Researcher: The target is the very short patch repair endonuclease from Chryseolinea soli.

Target sequence: MDTVTKEKRSWMMSRVGPKNTAPERILSRLLRKNKIRYRKHLKSLPGTPDFTLSELRTVIFVHGCFWHGHKNCKYYKLPDTNSVFWKQKVEANRLRDRTKSRVLKKAGWRVVTVWQCQLRKSEFLDKLFTKLTSE

Starting nanobody sequence: QVQLVESGGGLVQAGGSLRLSCVVSGSVSDVILMGWYRQAPGKQRELVAAISGFGSTLYVDSVKGRFTISKDNAKKTVYLQMNSLKPEDTADYFCNLRGYDGGYLEVWGQGTQVTVSS

Predicted starting complex, target first:
């Protein structure tokens, strides 16, 4: 809590977007601060989840809002240039995401998706922690 | 203000290589996507390659296998390595940044010319 929330820099504004505040690093800090054990990019699981919380039987996928098509999100706006190409690319990504989630759920995992836009909100981080620990 | 400065263009013989650089200056709270576009005389600007804030990449078919997009977060730079260049790759190459900073933001660089001679 002390390093991320108090600094108001979930995503640091050094110059060029968040090079030192990559979304996965923000989530790593939250998990470590709250003493939740995790593995990153565990290849033995379908879809290679960004975080695997074995003790909570939970996997977390961290999605960029544009690349994975976060519906009704202000960060998700298809470019006007090559719009058909981009629409098809994003739709294929969404299908792949749904397939991975379905497989993991059938294998007994709770699947949590964390969107890029959510990681900038301290209220979301508090809710996420509560969700992860309440079962 | 966010600005994009391209460099690395020039004249090169067919089969040659060039590396374009796009340096991002200023700050933006959330970079969504960066890309390289190109525009040949009399043609529309077209996507060449893109890289997301999370590092995912894609390429259009005409450059696949010959061009590589990458980034160096420490230098705030996006690169386009262009190998096996062909005369049809001749164009102005533009860097593009799409982000969010209190509102949707799109920034273009001023371009760098690549000329591939036969």

Modeller: All structures and binding outcomes discussed here are computed predictions, not measurements.

Researcher: With each chain numbered sequentially, does the nanobody mutation V31I bring about stronger binding than the starting template's?

Modeller: No, predicted binding is about the same, so the template stays. Neither Val31 nor the slightly larger isoleucine makes steady contact with the target from this CDR1 position.

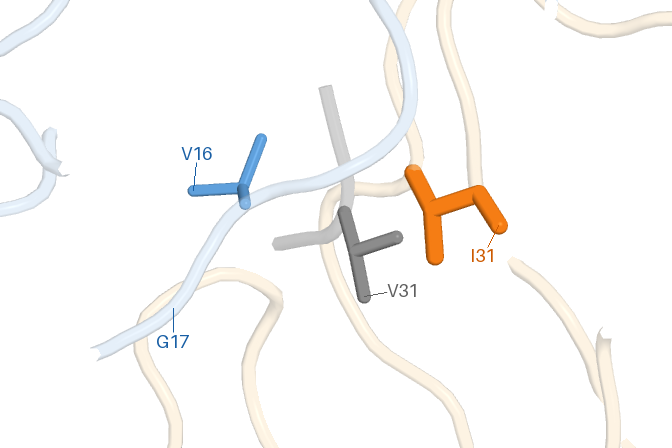
V31I is shown near target Val16 and Gly17, with the old side chain gray, the new one orange and target residues blue. Here and below, any dashes link polar atoms that lie close in one sampled model; the text goes by what most predictions agree on, which may be fewer bonds.

Researcher: Is the S27G design predicted to bind more strongly?

Modeller: No, it appears comparable and is not kept. The pose shifts, but neither serine nor glycine at this CDR1 position holds a contact with the target.

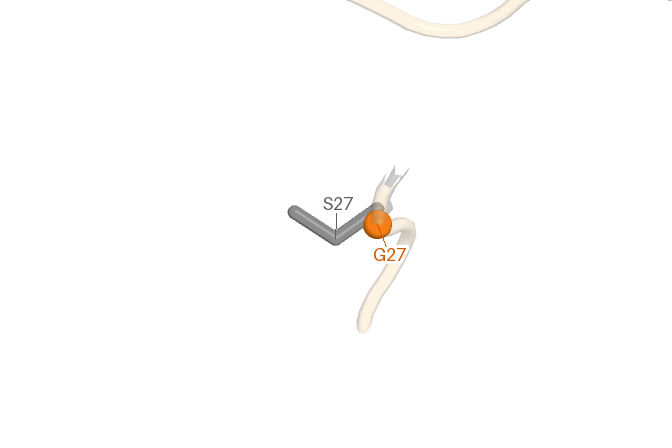
S27G is shown with the old binder laid onto the new pose and no target residue close enough to draw.

Researcher: How does Y104V change affinity?

Modeller: It is predicted to raise it, and this design becomes the template. In CDR3, Tyr104 rests against target Lys77, whereas valine touches both Lys77 and Tyr75. The compact, branched side chain may fit this surface more easily.

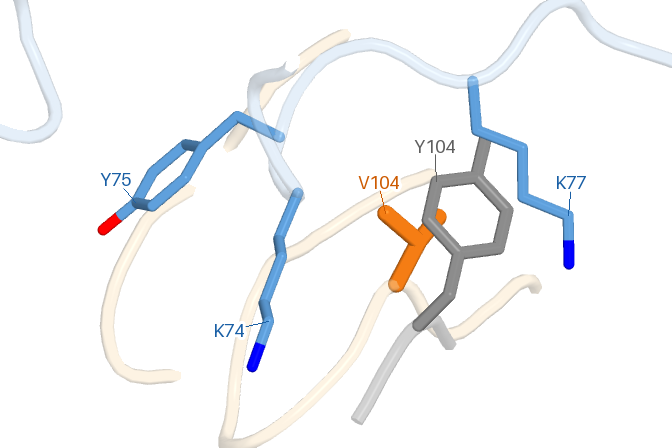
Y104V is shown with target Lys74, Tyr75 and Lys77.

Researcher: Would you expect S52Y to help the binder engage the target?

Modeller: No, it should greatly hinder engagement, so Ser52 stays. This CDR2 serine lies against target Trp67, and tyrosine adds Phe66. However, the pose shifts, and binder Asp30, Leu33 and Phe54 lose their packing with target Arg120, Trp67 and His63, respectively. The ring may be too bulky here.

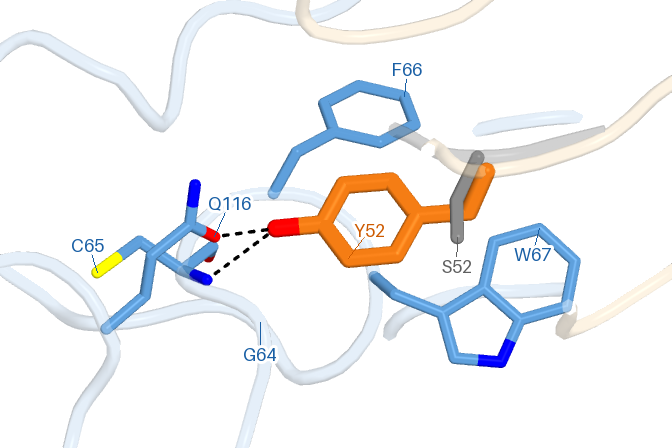
S52Y is shown with target Gly64, Phe66, Trp67 and Gln116.

Researcher: How does D30L/S52Y compare with the template in affinity?

Modeller: It is predicted to fall far short and is dropped. In the template, CDR1 Asp30 hydrogen-bonds to target Tyr75 and forms a salt bridge with Arg120. Leucine can do neither. This design has no reliable pose to inspect, and since S52Y is very damaging alone, the effect of D30L is unclear.

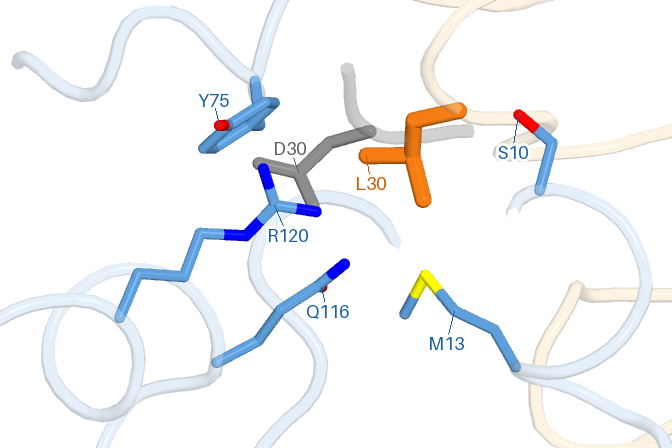
D30L is shown with target Tyr75, Gln116 and Arg120.

Researcher: Does L33V bring about stronger binding?

Modeller: No, predicted binding weakens, so Leu33 stays. This CDR1 leucine meets the target's aromatic Phe66, Trp67 and Trp86. Valine loses Trp86, probably because it is shorter, and a new contact between binder Val60 and target Phe85 apparently does not compensate.

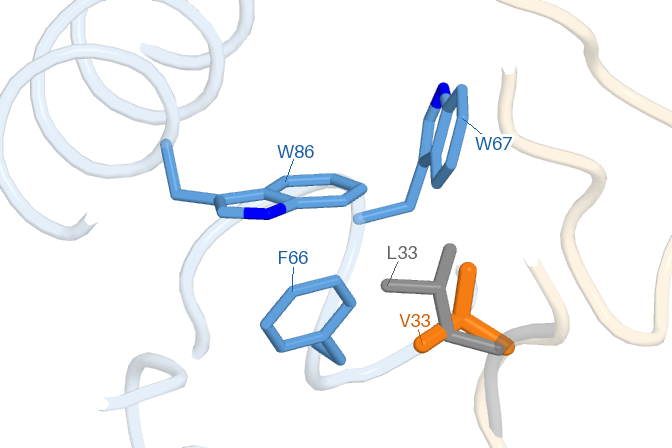
L33V is shown with target Phe66, Trp67 and Trp86.

Researcher: Is S29Q/S52D predicted to bind more strongly?

Modeller: Yes, it appears to, and it becomes the template. CDR1 Ser29 only grazes target Arg120, while the longer glutamine packs against it, makes a backbone hydrogen bond with it and hydrogen-bonds to target Tyr75. Binder Asp52 keeps the serine's contact with Trp67. The new bonds suggest a contribution from Gln29, but neither mutation is tested alone.

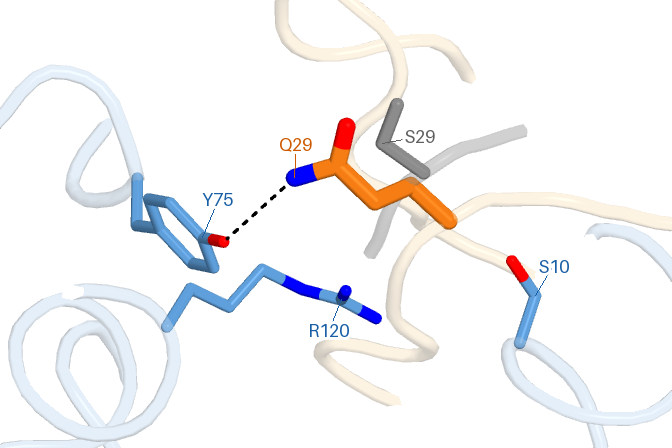
S29Q is shown with target Ser10, Tyr75 and Arg120.

Researcher: How does D52V/L58E change affinity?

Modeller: It is expected to lower it, so the template stands. In CDR2, Val52 adds target Phe66 and Trp86 to the Trp67 contact. Glu58 keeps the leucine's contacts with target Trp67, Phe85 and Lys89 and gains a salt bridge to that lysine. Yet CDR1 loses the hydrogen bonds from Gln29 to target Tyr75 and from Val31 to target Gln116, plus Asp30's packing against Arg120. Those losses may outweigh the local gains.

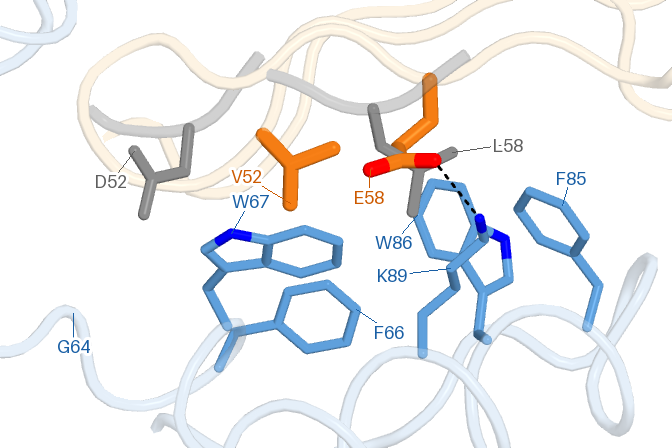
D52V/L58E is shown with target Phe66, Trp67, Phe85, Trp86 and Lys89.

Researcher: Would you expect G26R/A50P to help engagement?

Modeller: Yes, it should help, and both mutations join the template. CDR2 Ala50 touches target Trp86, while proline also reaches Trp67, plausibly because its ring packs well against aromatic faces. CDR1 position 26 has no steady contact before or after. The pose shifts: binder Val104 trades target Tyr75 and Lys77 for Lys74, and Gln29 loses its bond to Tyr75. Neither mutation can take sole credit.

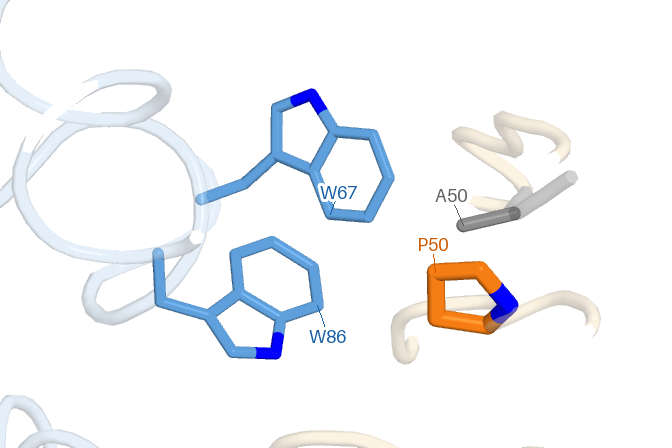
A50P is shown with target Trp67 and Trp86.

Researcher: I would like to know how Q29A/R98S compares with the template in affinity.

Modeller: Its predicted affinity falls far short, and it is discarded. Binder Gln29 engages target Arg120, and CDR3 Arg98 hydrogen-bonds to the backbone of target Lys77 while lying against Pro79. The short replacements probably lack that reach, though the design cannot be placed on the target with confidence.

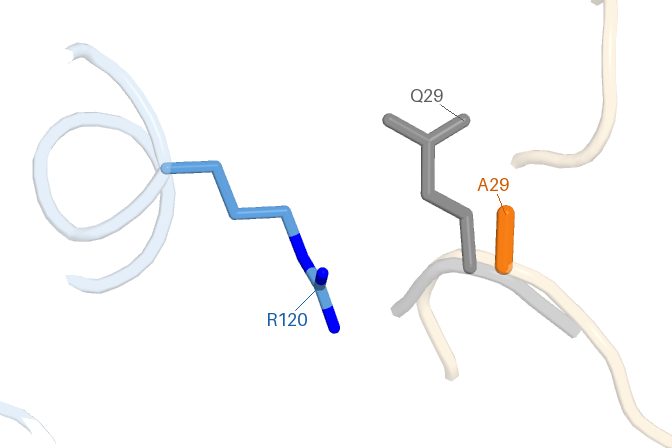
Q29A is shown with target Arg120, the variant laid onto the earlier pose.

Researcher: Does F54M/S56W bring about stronger binding?

Modeller: No, modelled binding weakens sharply, and the template stays. CDR2 Phe54 nestles among target Pro23, Val62, His63, Gly64, Gln116 and Leu119. In a different pose, methionine meets only Pro23, Glu24 and Val62. Binder Trp56 keeps the serine's contact with target Trp67 and adds Ser14 and Arg15. The lost ring at 54, the added bulk at 56 or both could be responsible.

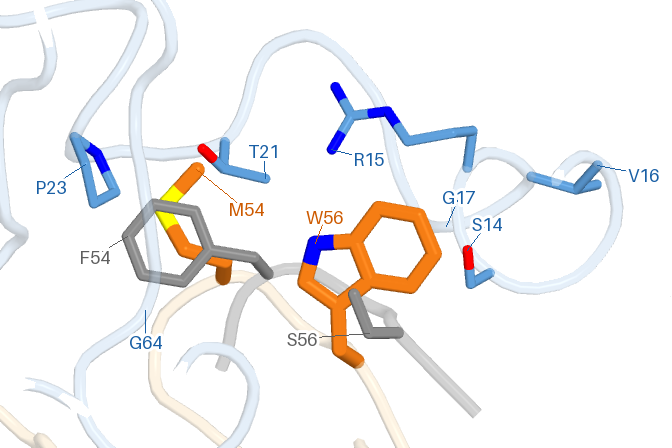
F54M/S56W is shown with target Ser14, Arg15, Pro23 and Gly64.

Researcher: Is P50Y/Y100S predicted to bind more strongly?

Modeller: No, it is predicted to bind far more weakly and is set aside. Binder Pro50 sits against target Trp67 and Trp86, and CDR3 Tyr100 against Lys74 and Tyr75. Tyrosine might crowd the first site and serine underfill the second, but no dependable pose emerges to show this.

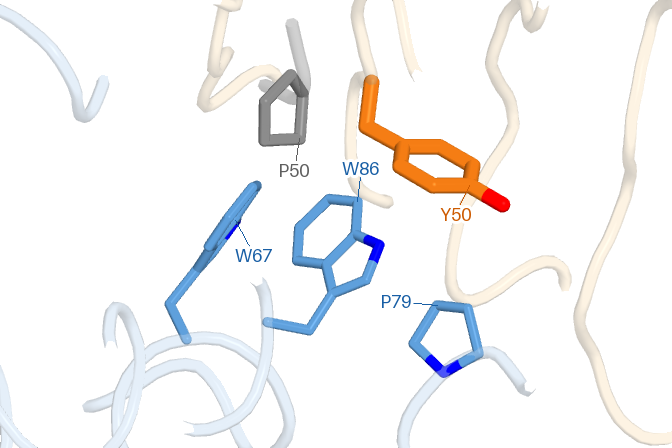
P50Y is shown with target Trp67, Pro79 and Trp86.

Researcher: How does V31P/T57M change affinity?

Modeller: It is predicted to lower it greatly, so neither mutation is kept. In this template, Val31 makes a backbone hydrogen bond to target Gln116. Proline, which has no amide hydrogen, touches target Val16 instead. CDR2 Thr57 just brushes target Trp67, whereas methionine reaches Met13. The pose shifts, and despite new contacts with target Gln116 and Thr81, binder Gln29 and Asp30 lose their hydrogen bonds to Arg120 and Tyr75. Disturbing CDR1 may be the main cost.

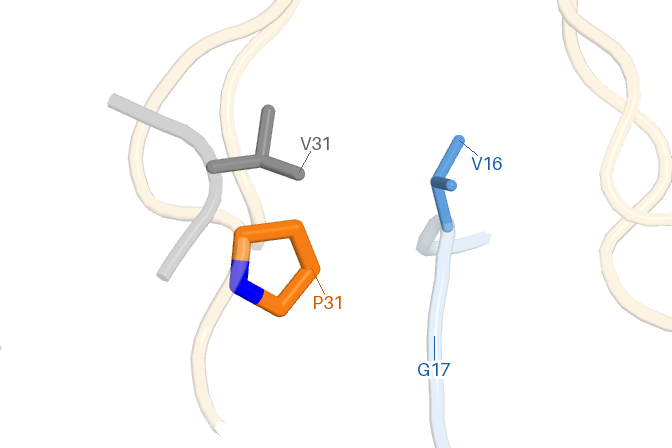
V31P is shown with target Val16 and Gly17.

Researcher: Would you expect Y100L to help engagement?

Modeller: No, it should hinder it severely, so Tyr100 stays. The tyrosine spans target Lys74 and Tyr75, while leucine holds only Tyr75. The shifted binder gains contacts with target Gln116 and Thr81, but its Asp30 leaves Tyr75 and its Ile32 leaves Phe66. The broad ring may help keep CDR1 seated.

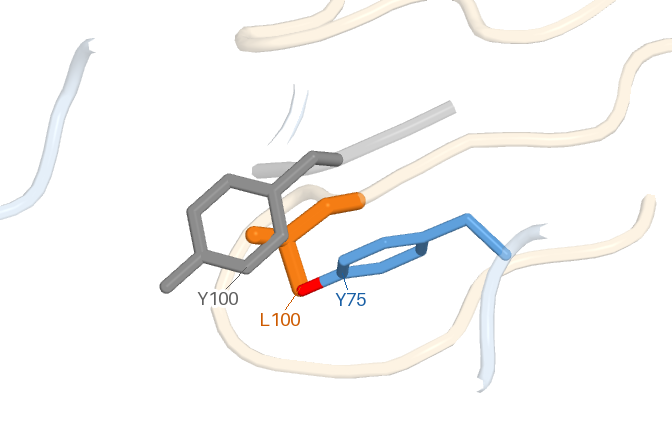
Y100L is shown with target Tyr75.

Researcher: How does R98W compare with the template in affinity?

Modeller: It falls far short in the prediction and is not adopted. Arg98's long, flexible side chain reaches the target's Lys77 backbone and Pro79. A rigid indole probably cannot copy that geometry, although the new pose is too uncertain to tell.

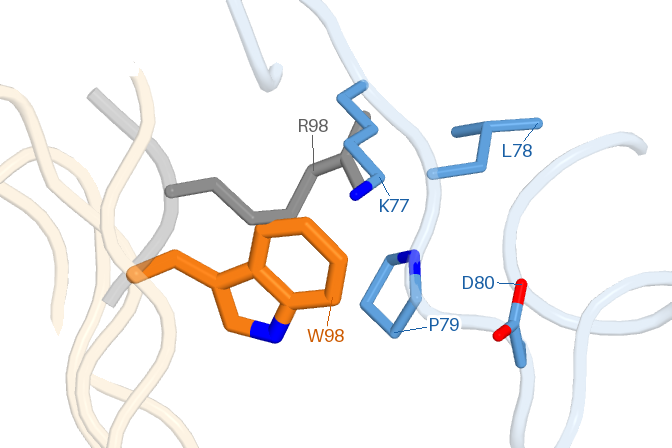
R98W is shown with target Lys77, Leu78, Pro79 and Asp80.

Researcher: Does T57P bring about stronger binding?

Modeller: No, predicted binding weakens greatly, and Thr57 stays. Threonine hardly touches target Trp67 and proline makes no steady contact, so direct contacts explain little. Proline may distort the CDR2 backbone: the pose shifts, and binder Tyr37, Phe54 and Leu58 lose target Thr81, Leu119 and Trp86, respectively.

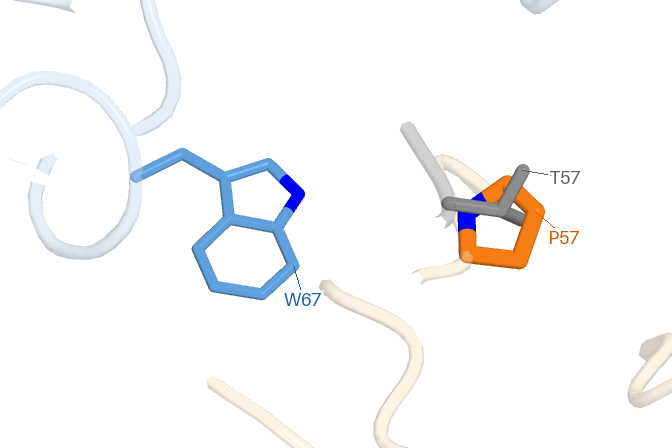
T57P is shown with target Trp67.

Researcher: Which design is best overall?

Modeller: The one carrying G26R/S29Q/A50P/S52D/Y104V. It is predicted to bind far better than the start, with a confidently modelled interface.

Final sequence: QVQLVESGGGLVQAGGSLRLSCVVSRSVQDVILMGWYRQAPGKQRELVAPIDGFGSTLYVDSVKGRFTISKDNAKKTVYLQMNSLKPEDTADYFCNLRGYDGGVLEVWGQGTQVTVSS

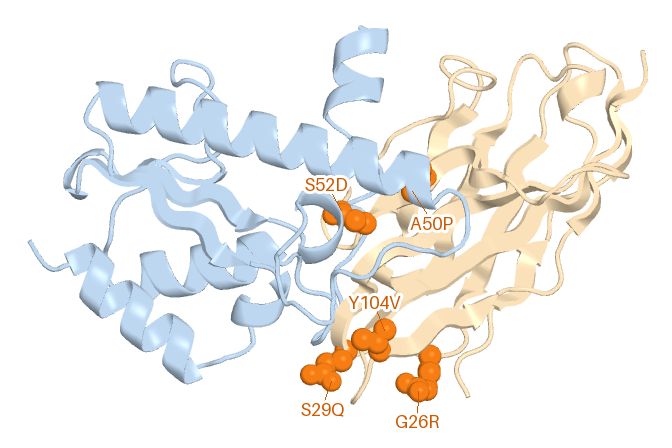
The final complex is shown with the target pale blue, the binder pale orange and side chains that differ from the start as orange spheres.

Researcher: What does this target want from a binder?

Modeller: The predictions favor nonpolar side chains over the target's aromatic Phe66, Trp67, Phe85 and Trp86, supplied by binder Ile32, Leu33, Leu47, Pro50 and Leu58, with a small polar residue at 52. They also favor aromatic rings at binder 54, against the target surface around Pro23 and His63, and at 100, against Lys74 and Tyr75. At binder 104, compact valine is preferred to tyrosine.

The favored polar contacts come from binder Gln29 and acidic Asp30 at target Arg120, from Val31 through a backbone bond with Gln116, and from Arg98 at the Lys77 backbone.

The predictions argue against tyrosine at binder 52, proline at 57, shortening Leu33, and the tested replacements of Arg98 and Tyr100. Changes at 30, 54, 56 and 58, proline at 31 and tyrosine at 50 are suspect only from paired mutations. Extra contacts at a mutated position can come with losses elsewhere, so judge each mutation across the whole interface.